Q: A glutamate sits in a loop between two helices of the target, a helix-turn-helix transcriptional regulator from Streptomyces, and a nanobody (VHH) is modelled against it.

The target sequence is: MPRFRTLHPRSESDRLGTDTRSFWPLVCRVPTRRTPRPDWVLARRVALGHRLAQLRQAAELSQEELGNLAGLERRTIQRFEAGARDPRYSDLLLLAHALRVHVTDLLL

The starting binder is: QLQLVESGGGLVQAGGSLRLSCTASGSFASMGWFRQGPGKEREFVAVISLRRGRTYYVDSVKGRFTISRDNAKNTLYLQMNSLKSEDTAVYYCAARKNKGGDDYYWGKGTRVTVSS

Structure prediction before any mutation:
Amino acid sequence: MPRFRTLHPRSESDRLGTDTRSFWPLVCRVPTRRTPRPDWVLARRVALGHRLAQLRQAAELSQEELGNLAGLERRTIQRFEAGARDPRYSDLLLLAHALRVHVTDLLL
Amino acid sequence: QLQLVESGGGLVQAGGSLRLSCTASGSFASMGWFRQGPGKEREFVAVISLRRGRTYYVDSVKGRFTISRDNAKNTLYLQMNSLKSEDTAVYYCAARKNKGGDDYYWGKGTRVTVSS
Repeated sequence: MPRFRTLHPRSESDRLGTDTRSFWPLVCRVPTRRTPRPDWVLARRVALGHRLAQLRQAAELSQEELGNLAGLERRTIQRFEAGARDPRYSDLLLLAHALRVHVTDLLL
Repeated sequence: QLQLVESGGGLVQAGGSLRLSCTASGSFASMGWFRQGPGKEREFVAVISLRRGRTYYVDSVKGRFTISRDNAKNTLYLQMNSLKSEDTAVYYCAARKNKGGDDYYWGKGTRVTVSS
């Protein structure tokens, strides 16, 4: 039944480091990850990762160097390029800035 | 054969300047500088792409350090201005043969000490 998300105060939840999801009586909250992304979305994520790798290689930067320039860990760059992790829009902005390209160059 | 030899380190007062040099005995896709301060892990400082000459710097040195290369001498430079005590470190020349790879060739390092 419940697909409702608990409203959680951003700062307080983060500060406490706990899961603050509220429950209705007898209503089990289903994890938000019960449905995987559609295939066409996953294909776009993979394409974004390949484009990121192309732009990084054109800049002649290692994953470690790009990570340091963008304020991200090397492993995060690796996961983005492999399509194994969704970049947040803020990650895309930081990457585009570090690579000296427009964020739209990452989106094709 | 593939060697990187650094020079130019030394003792300098805060606010002063030094120029580091790194002579390469081979061909690389990119060259750069890393540093390791006392009790700290090695960190990225600057890199230059050797084909296009694009330069990249960590924020803490931006505007103070300038990386450059003399192609005729196969030599990489790091001009360090407005030095601060936190710049005290062993500076390593680093190079990669493949763009996009993480396989570095390293020099032996040159020590920079910034005193108050």

How do they meet?

A: All structures and outcomes here are computed rather than measured, and real binding may differ. Numbering is sequential along each chain, with no antibody scheme. That glutamate, target Glu60, forms a salt bridge with binder Arg51, while binder Phe44 rests against target Glu65, Asn68 and Leu69 on the following helix. Each variant is made from the template, meaning the best design so far.

Q: Binder Lys99 lies against target Glu60, and binder Gly100 makes a backbone hydrogen bond to target Arg56. Would p.Lys99Asn with p.Gly100Pro likely compromise the hold?

A: Unlikely; the predicted hold stays about the same, and the template is kept. Neither new residue touches the target steadily, which suggests the old contacts are dispensable.

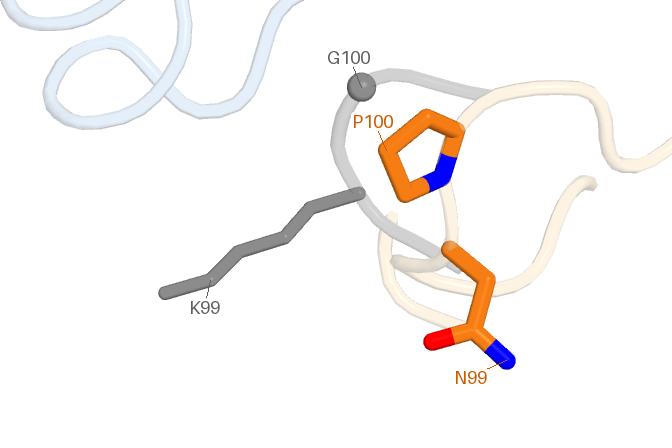
Replacements p.Lys99Asn and p.Gly100Pro, with the old binder overlaid on the new pose: old side chains are gray, new ones orange and target residues blue, though none is near enough here. Throughout, dashed lines are the polar contacts of just the one model drawn; only those that persist from model to model count as bonds in the text.

Q: Binder Arg96 forms a salt bridge with target Glu65, hydrogen-bonds to the target's Glu60 backbone and touches its Ser62, which binder Gly101 only grazes. Summarise the consequence of p.Arg96Val with p.Gly101Thr.

A: Greatly reduced binding is predicted, with no reliable placement of the binder. Valine lacks arginine's reach and charge, a likely cause, though the threonine may contribute.

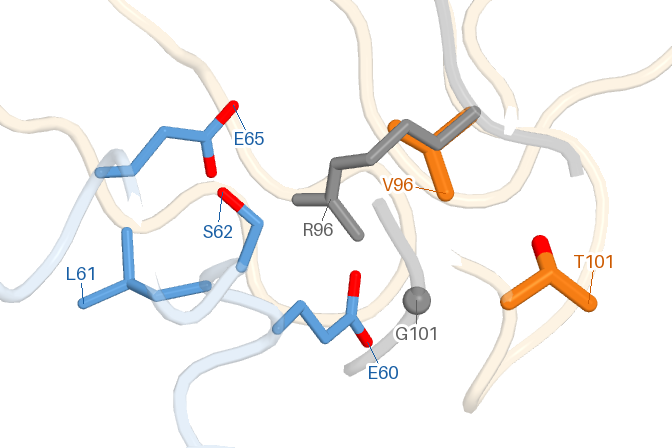
Replacements p.Arg96Val and p.Gly101Thr on the template's pose, with target Glu60, Ser62 and Glu65.

Q: Binder Thr55 makes a backbone hydrogen bond to target Arg100, and binder Tyr104 hydrogen-bonds to target Ser62 and Glu65. Weaker or stronger with p.Thr55Trp and p.Tyr104Lys?

A: Much weaker in the prediction, and the binder's position becomes uncertain. Lysine may fail to reproduce the tyrosine's hydrogen bonds, or tryptophan may be too bulky.

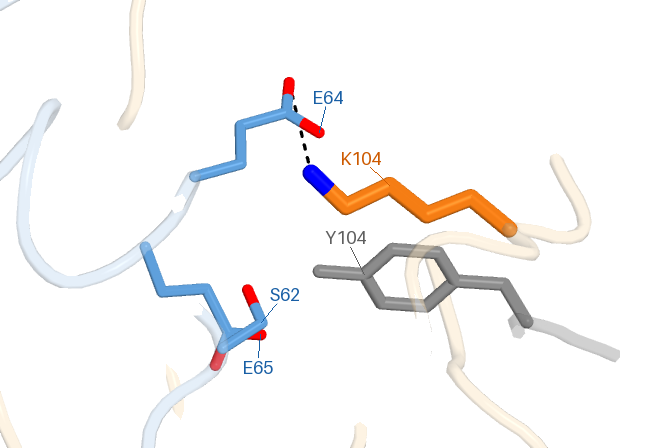
Replacement p.Tyr104Lys beside target Ser62, Glu64 and Glu65.

Q: Binder Tyr56 nestles against target Leu61, Leu69 and Arg100, while binder Arg96 pairs with target Glu65. Would p.Tyr56Leu with p.Arg96Asn likely loosen the hold?

A: Yes, a severe loss is expected, and no dependable pose emerges. The aromatic ring and the positive charge go together, so their effects cannot be separated.

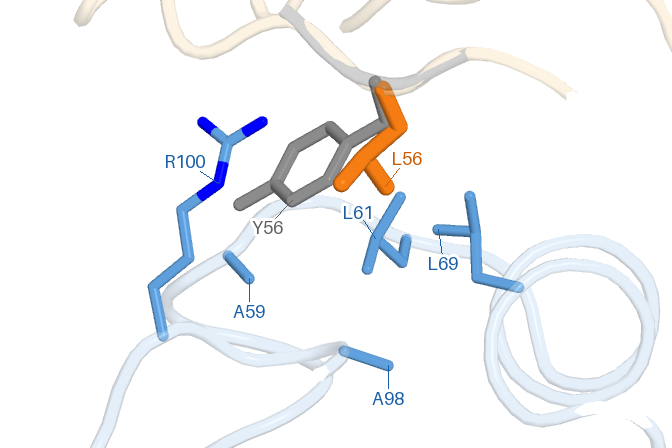
Replacement p.Tyr56Leu on the template's pose, with target Leu61, Leu69 and Arg100.

Q: Binder Ser49 touches target Glu60, whose backbone bonds to binder Arg96. What follows from p.Ser49Arg with p.Arg96Ala?

A: Sharply reduced predicted binding, without a trustworthy pose. An arginine at binder position 49 apparently cannot stand in for the one removed.

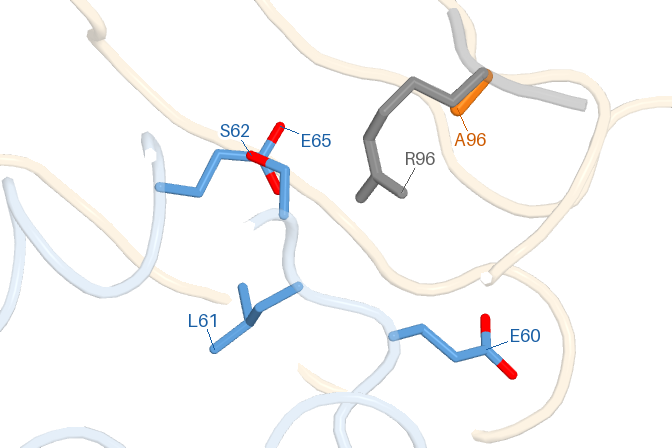
Replacement p.Arg96Ala on the template's pose, with target Glu60, Ser62 and Glu65.

Q: Binder Lys99 and Gly100 meet target Glu60 and Arg56, respectively. Weaker or stronger with p.Lys99His and p.Gly100Ala?

A: Stronger, as modelled, and this becomes the template. Binder His99 still lies against target Glu60, while binder Ala100 keeps the backbone bond and adds contact with target Gln57. That extra packing may help, though neither replacement is tested alone. The gain comes despite binder Asp102 now sitting near the like-charged target Glu64.

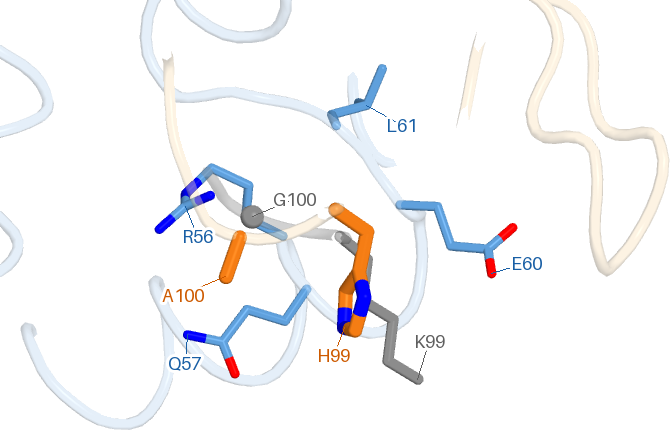
Replacements p.Lys99His and p.Gly100Ala beside target Arg56, Gln57 and Glu60.

Q: Binder Arg51 and Arg96 form salt bridges with target Glu60 and Glu65, respectively. Would p.Arg51His with p.Arg96Ser likely compromise the hold?

A: Yes, the computed hold is far poorer, and the binder cannot be placed with confidence. Removing positive partners from both glutamates is a plausible reason.

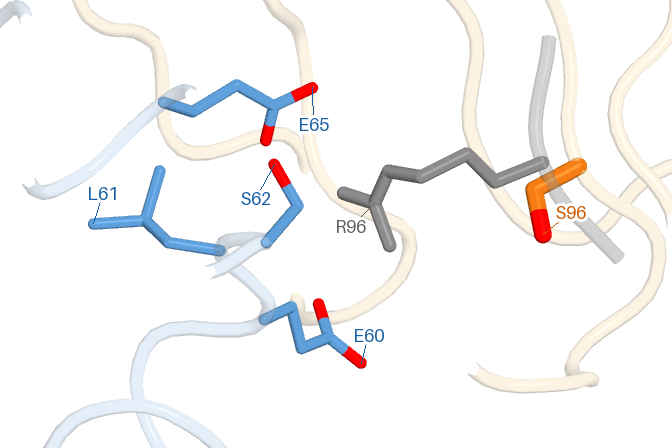
Replacement p.Arg96Ser on the template's pose, with target Glu60, Ser62 and Glu65.

Q: Binder Arg54 has no lasting target contact, whereas binder Arg96 reaches target Glu60, Ser62 and Glu65. Summarise the effect of p.Arg54Gly with p.Arg96Gly.

A: Binding is expected to fall steeply, and the pose is unresolved. Besides removing the salt bridge, the glycines may make the binder's loops too flexible.

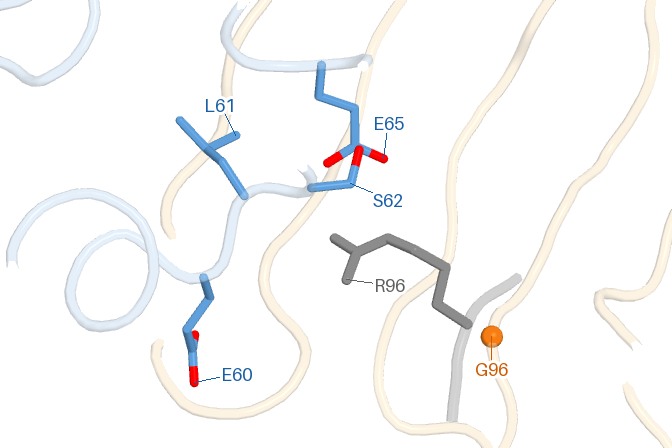
Replacement p.Arg96Gly on the template's pose, with target Glu60, Ser62 and Glu65.

Q: Binder Arg96 and Tyr104 both engage target Ser62 and Glu65. Weaker or stronger with p.Arg96Gln and p.Tyr104Asn?

A: Far weaker by prediction, with no convincing arrangement of the chains. Both amides can form hydrogen bonds, so polarity alone seems insufficient without the original reach and charge.

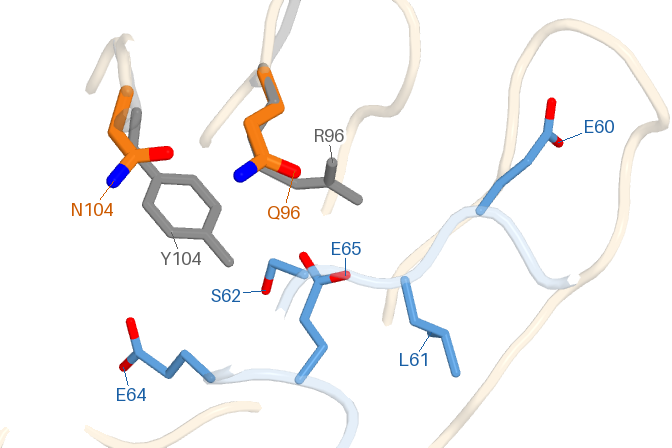
Replacements p.Arg96Gln and p.Tyr104Asn on the template's pose, with target Glu60, Ser62 and Glu65.

Q: At that same binder pair, facing target Ser62 and Glu65, would p.Arg96Met with p.Tyr104Ala likely weaken the hold?

A: Yes, the modelled hold suffers badly, leaving no reliable contacts to describe. Methionine is long but neutral and alanine has no hydroxyl, so neither seems suited to this acidic patch.

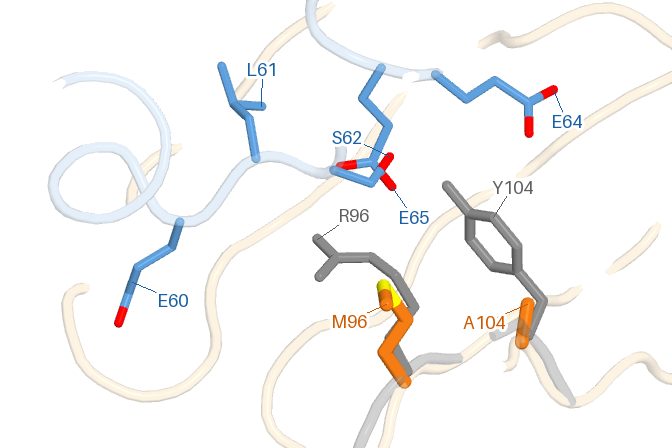
Replacements p.Arg96Met and p.Tyr104Ala on the template's pose, with target Glu60, Ser62 and Glu65.

Q: Neither Ser30 nor Lys97 of the binder touches the target steadily. Summarise the consequence of p.Ser30Ala with p.Lys97Leu.

A: Enhanced binding is predicted, and both replacements enter the template. The new residues also lack steady target contacts, so the contacts do not explain the gain.

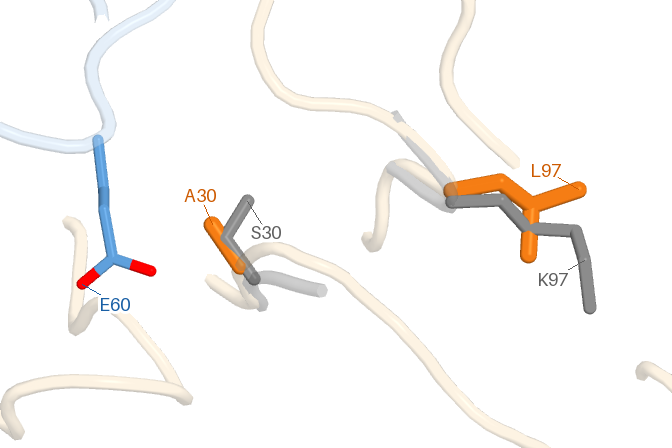
Replacements p.Ser30Ala and p.Lys97Leu, with target Glu60.

Q: Binder Arg52 now leans on target Glu60. Weaker or stronger with p.Arg52Thr?

A: Stronger in the prediction, making this the template. Binder Thr52 hydrogen-bonds to target Glu60, while binder Ser49 loses its packing there. A compact hydroxyl side chain may fit better beside a glutamate already paired with binder Arg51.

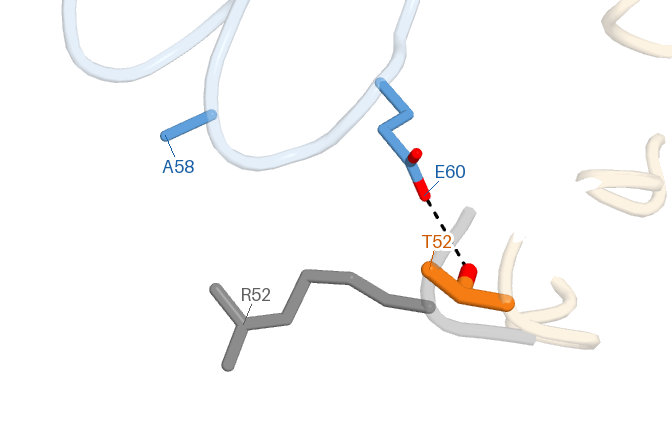
Replacement p.Arg52Thr beside target Ala58 and Glu60.

Q: Binder Arg54 now hydrogen-bonds to the backbone of target Ala58, and binder Thr55 has its backbone bond to target Arg100. Would p.Arg54Tyr with p.Thr55Tyr likely compromise the hold?

A: Unlikely; the hold is expected to tighten, and both join the template. Binder Tyr54 lies against target Ala59 and Glu60, and binder Tyr55 keeps the backbone bond. Binder Ser49 and Thr52 now pack against target Glu60, the threonine giving up its hydrogen bond, and binder His99 reaches target Gln57. Broader packing may explain the gain, but neither tyrosine can be credited alone.

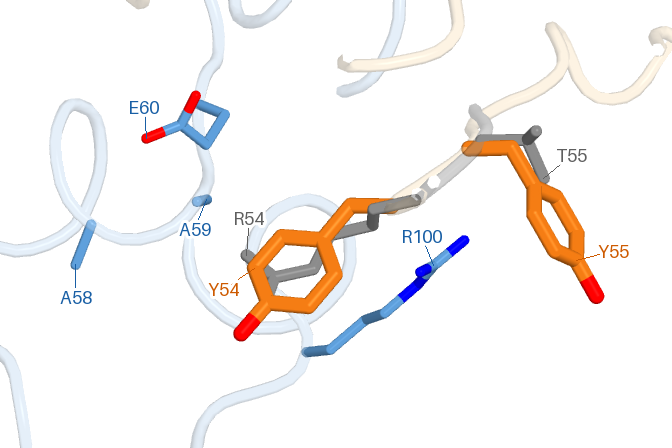
Replacements p.Arg54Tyr and p.Thr55Tyr beside target Ala58, Ala59, Glu60 and Arg100.

Q: Binder Tyr56 bonds to the backbone of target Ala59 and sits among target Leu61, Leu69 and Arg100; binder Ala100 meets target Arg56 and Gln57. What follows from p.Tyr56Ile with p.Ala100Ile?

A: Greatly reduced computed binding, with no credible pose. Isoleucine at binder position 56, like leucine earlier, lacks the ring and hydroxyl, though crowding at position 100 could also matter.

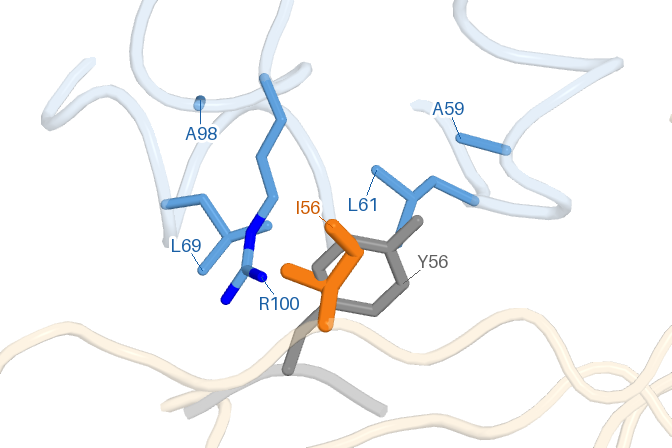
Replacement p.Tyr56Ile beside target Ala59, Leu61, Leu69 and Arg100.

Q: Binder Tyr55 bonds through its backbone to target Arg100. Binder Asp102 forms a salt bridge with target Arg74 and hydrogen-bonds to the backbone of target Gln63 and Glu64. Weaker or stronger with p.Tyr55Glu and p.Asp102Gln?

A: Much weaker, as modelled. Binder Glu55 keeps the backbone bond, and binder Gln102 still meets target Ser62 and Gln63 but loses Arg74 and Glu64. Binder Thr52 and Tyr54 also lose their packing. The missing salt bridge is a plausible cause, though either replacement could contribute.

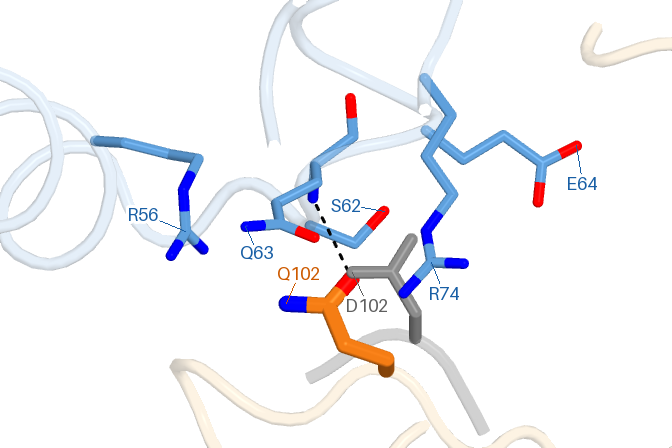
Replacement p.Asp102Gln beside target Ser62, Gln63, Glu64 and Arg74.

Q: Binder Arg51 forms a salt bridge with target Glu60. Would p.Arg51Gln likely compromise the hold?

A: Yes, a large loss is predicted. Binder Gln51 only brushes target Glu60. Binder Thr52 regains its hydrogen bond to that glutamate, but binder Tyr54 loses its packing there, and binder His99 loses both its bond to it and its contact with target Gln57. This lone replacement suggests that the salt bridge helps organise the neighbouring contacts.

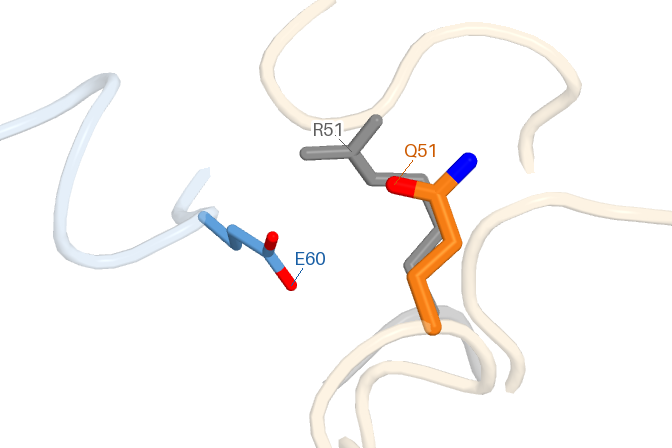
Replacement p.Arg51Gln beside target Glu60.

Q: Which design comes out best overall?

A: The one carrying p.Ser30Ala, p.Arg52Thr, p.Arg54Tyr, p.Thr55Tyr, p.Lys97Leu, p.Lys99His and p.Gly100Ala. It is predicted to bind far better than the start, with a confidently modelled interface.

Its sequence is: QLQLVESGGGLVQAGGSLRLSCTASGSFAAMGWFRQGPGKEREFVAVISLRTGYYYYVDSVKGRFTISRDNAKNTLYLQMNSLKSEDTAVYYCAARLNHAGDDYYWGKGTRVTVSS

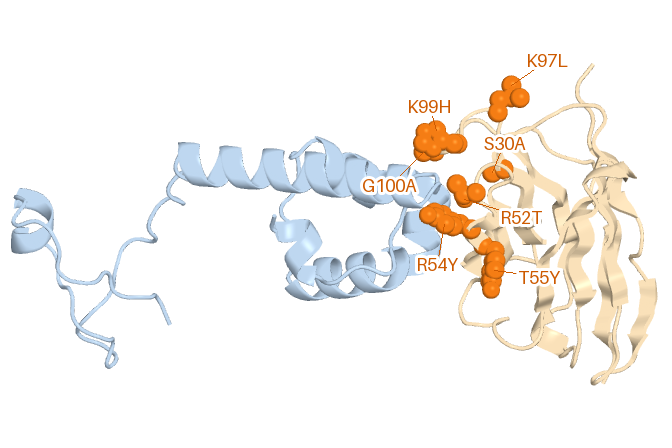
The whole final complex, with the target pale blue, the binder pale orange and side chains that differ from the start as orange spheres.

Q: What does this target want from a binder?

A: The predictions favor matched charges: binder Arg51 against target Glu60, binder Arg96 against target Glu65, and binder Asp102 against target Arg74. Of these, only Arg51 is tested alone, but every variant lacking Arg96 fares far worse. They also favor tyrosine at binder position 56, over target Leu61 and Leu69, and at binder position 104, bonding to target Ser62 and Glu65.

Around that core, the preferred binder has a small threonine at 52 and, on evidence from paired replacements, tyrosines at 54 and 55, histidine at 99 with alanine at 100, and alanine at 30 with leucine at 97. The predictions argue against neutralising the core salt bridges or trading the core tyrosines for non-aromatic side chains. Positive charge seems to pay where it pairs directly with a target glutamate, while neutral side chains that pack closely suit the rim.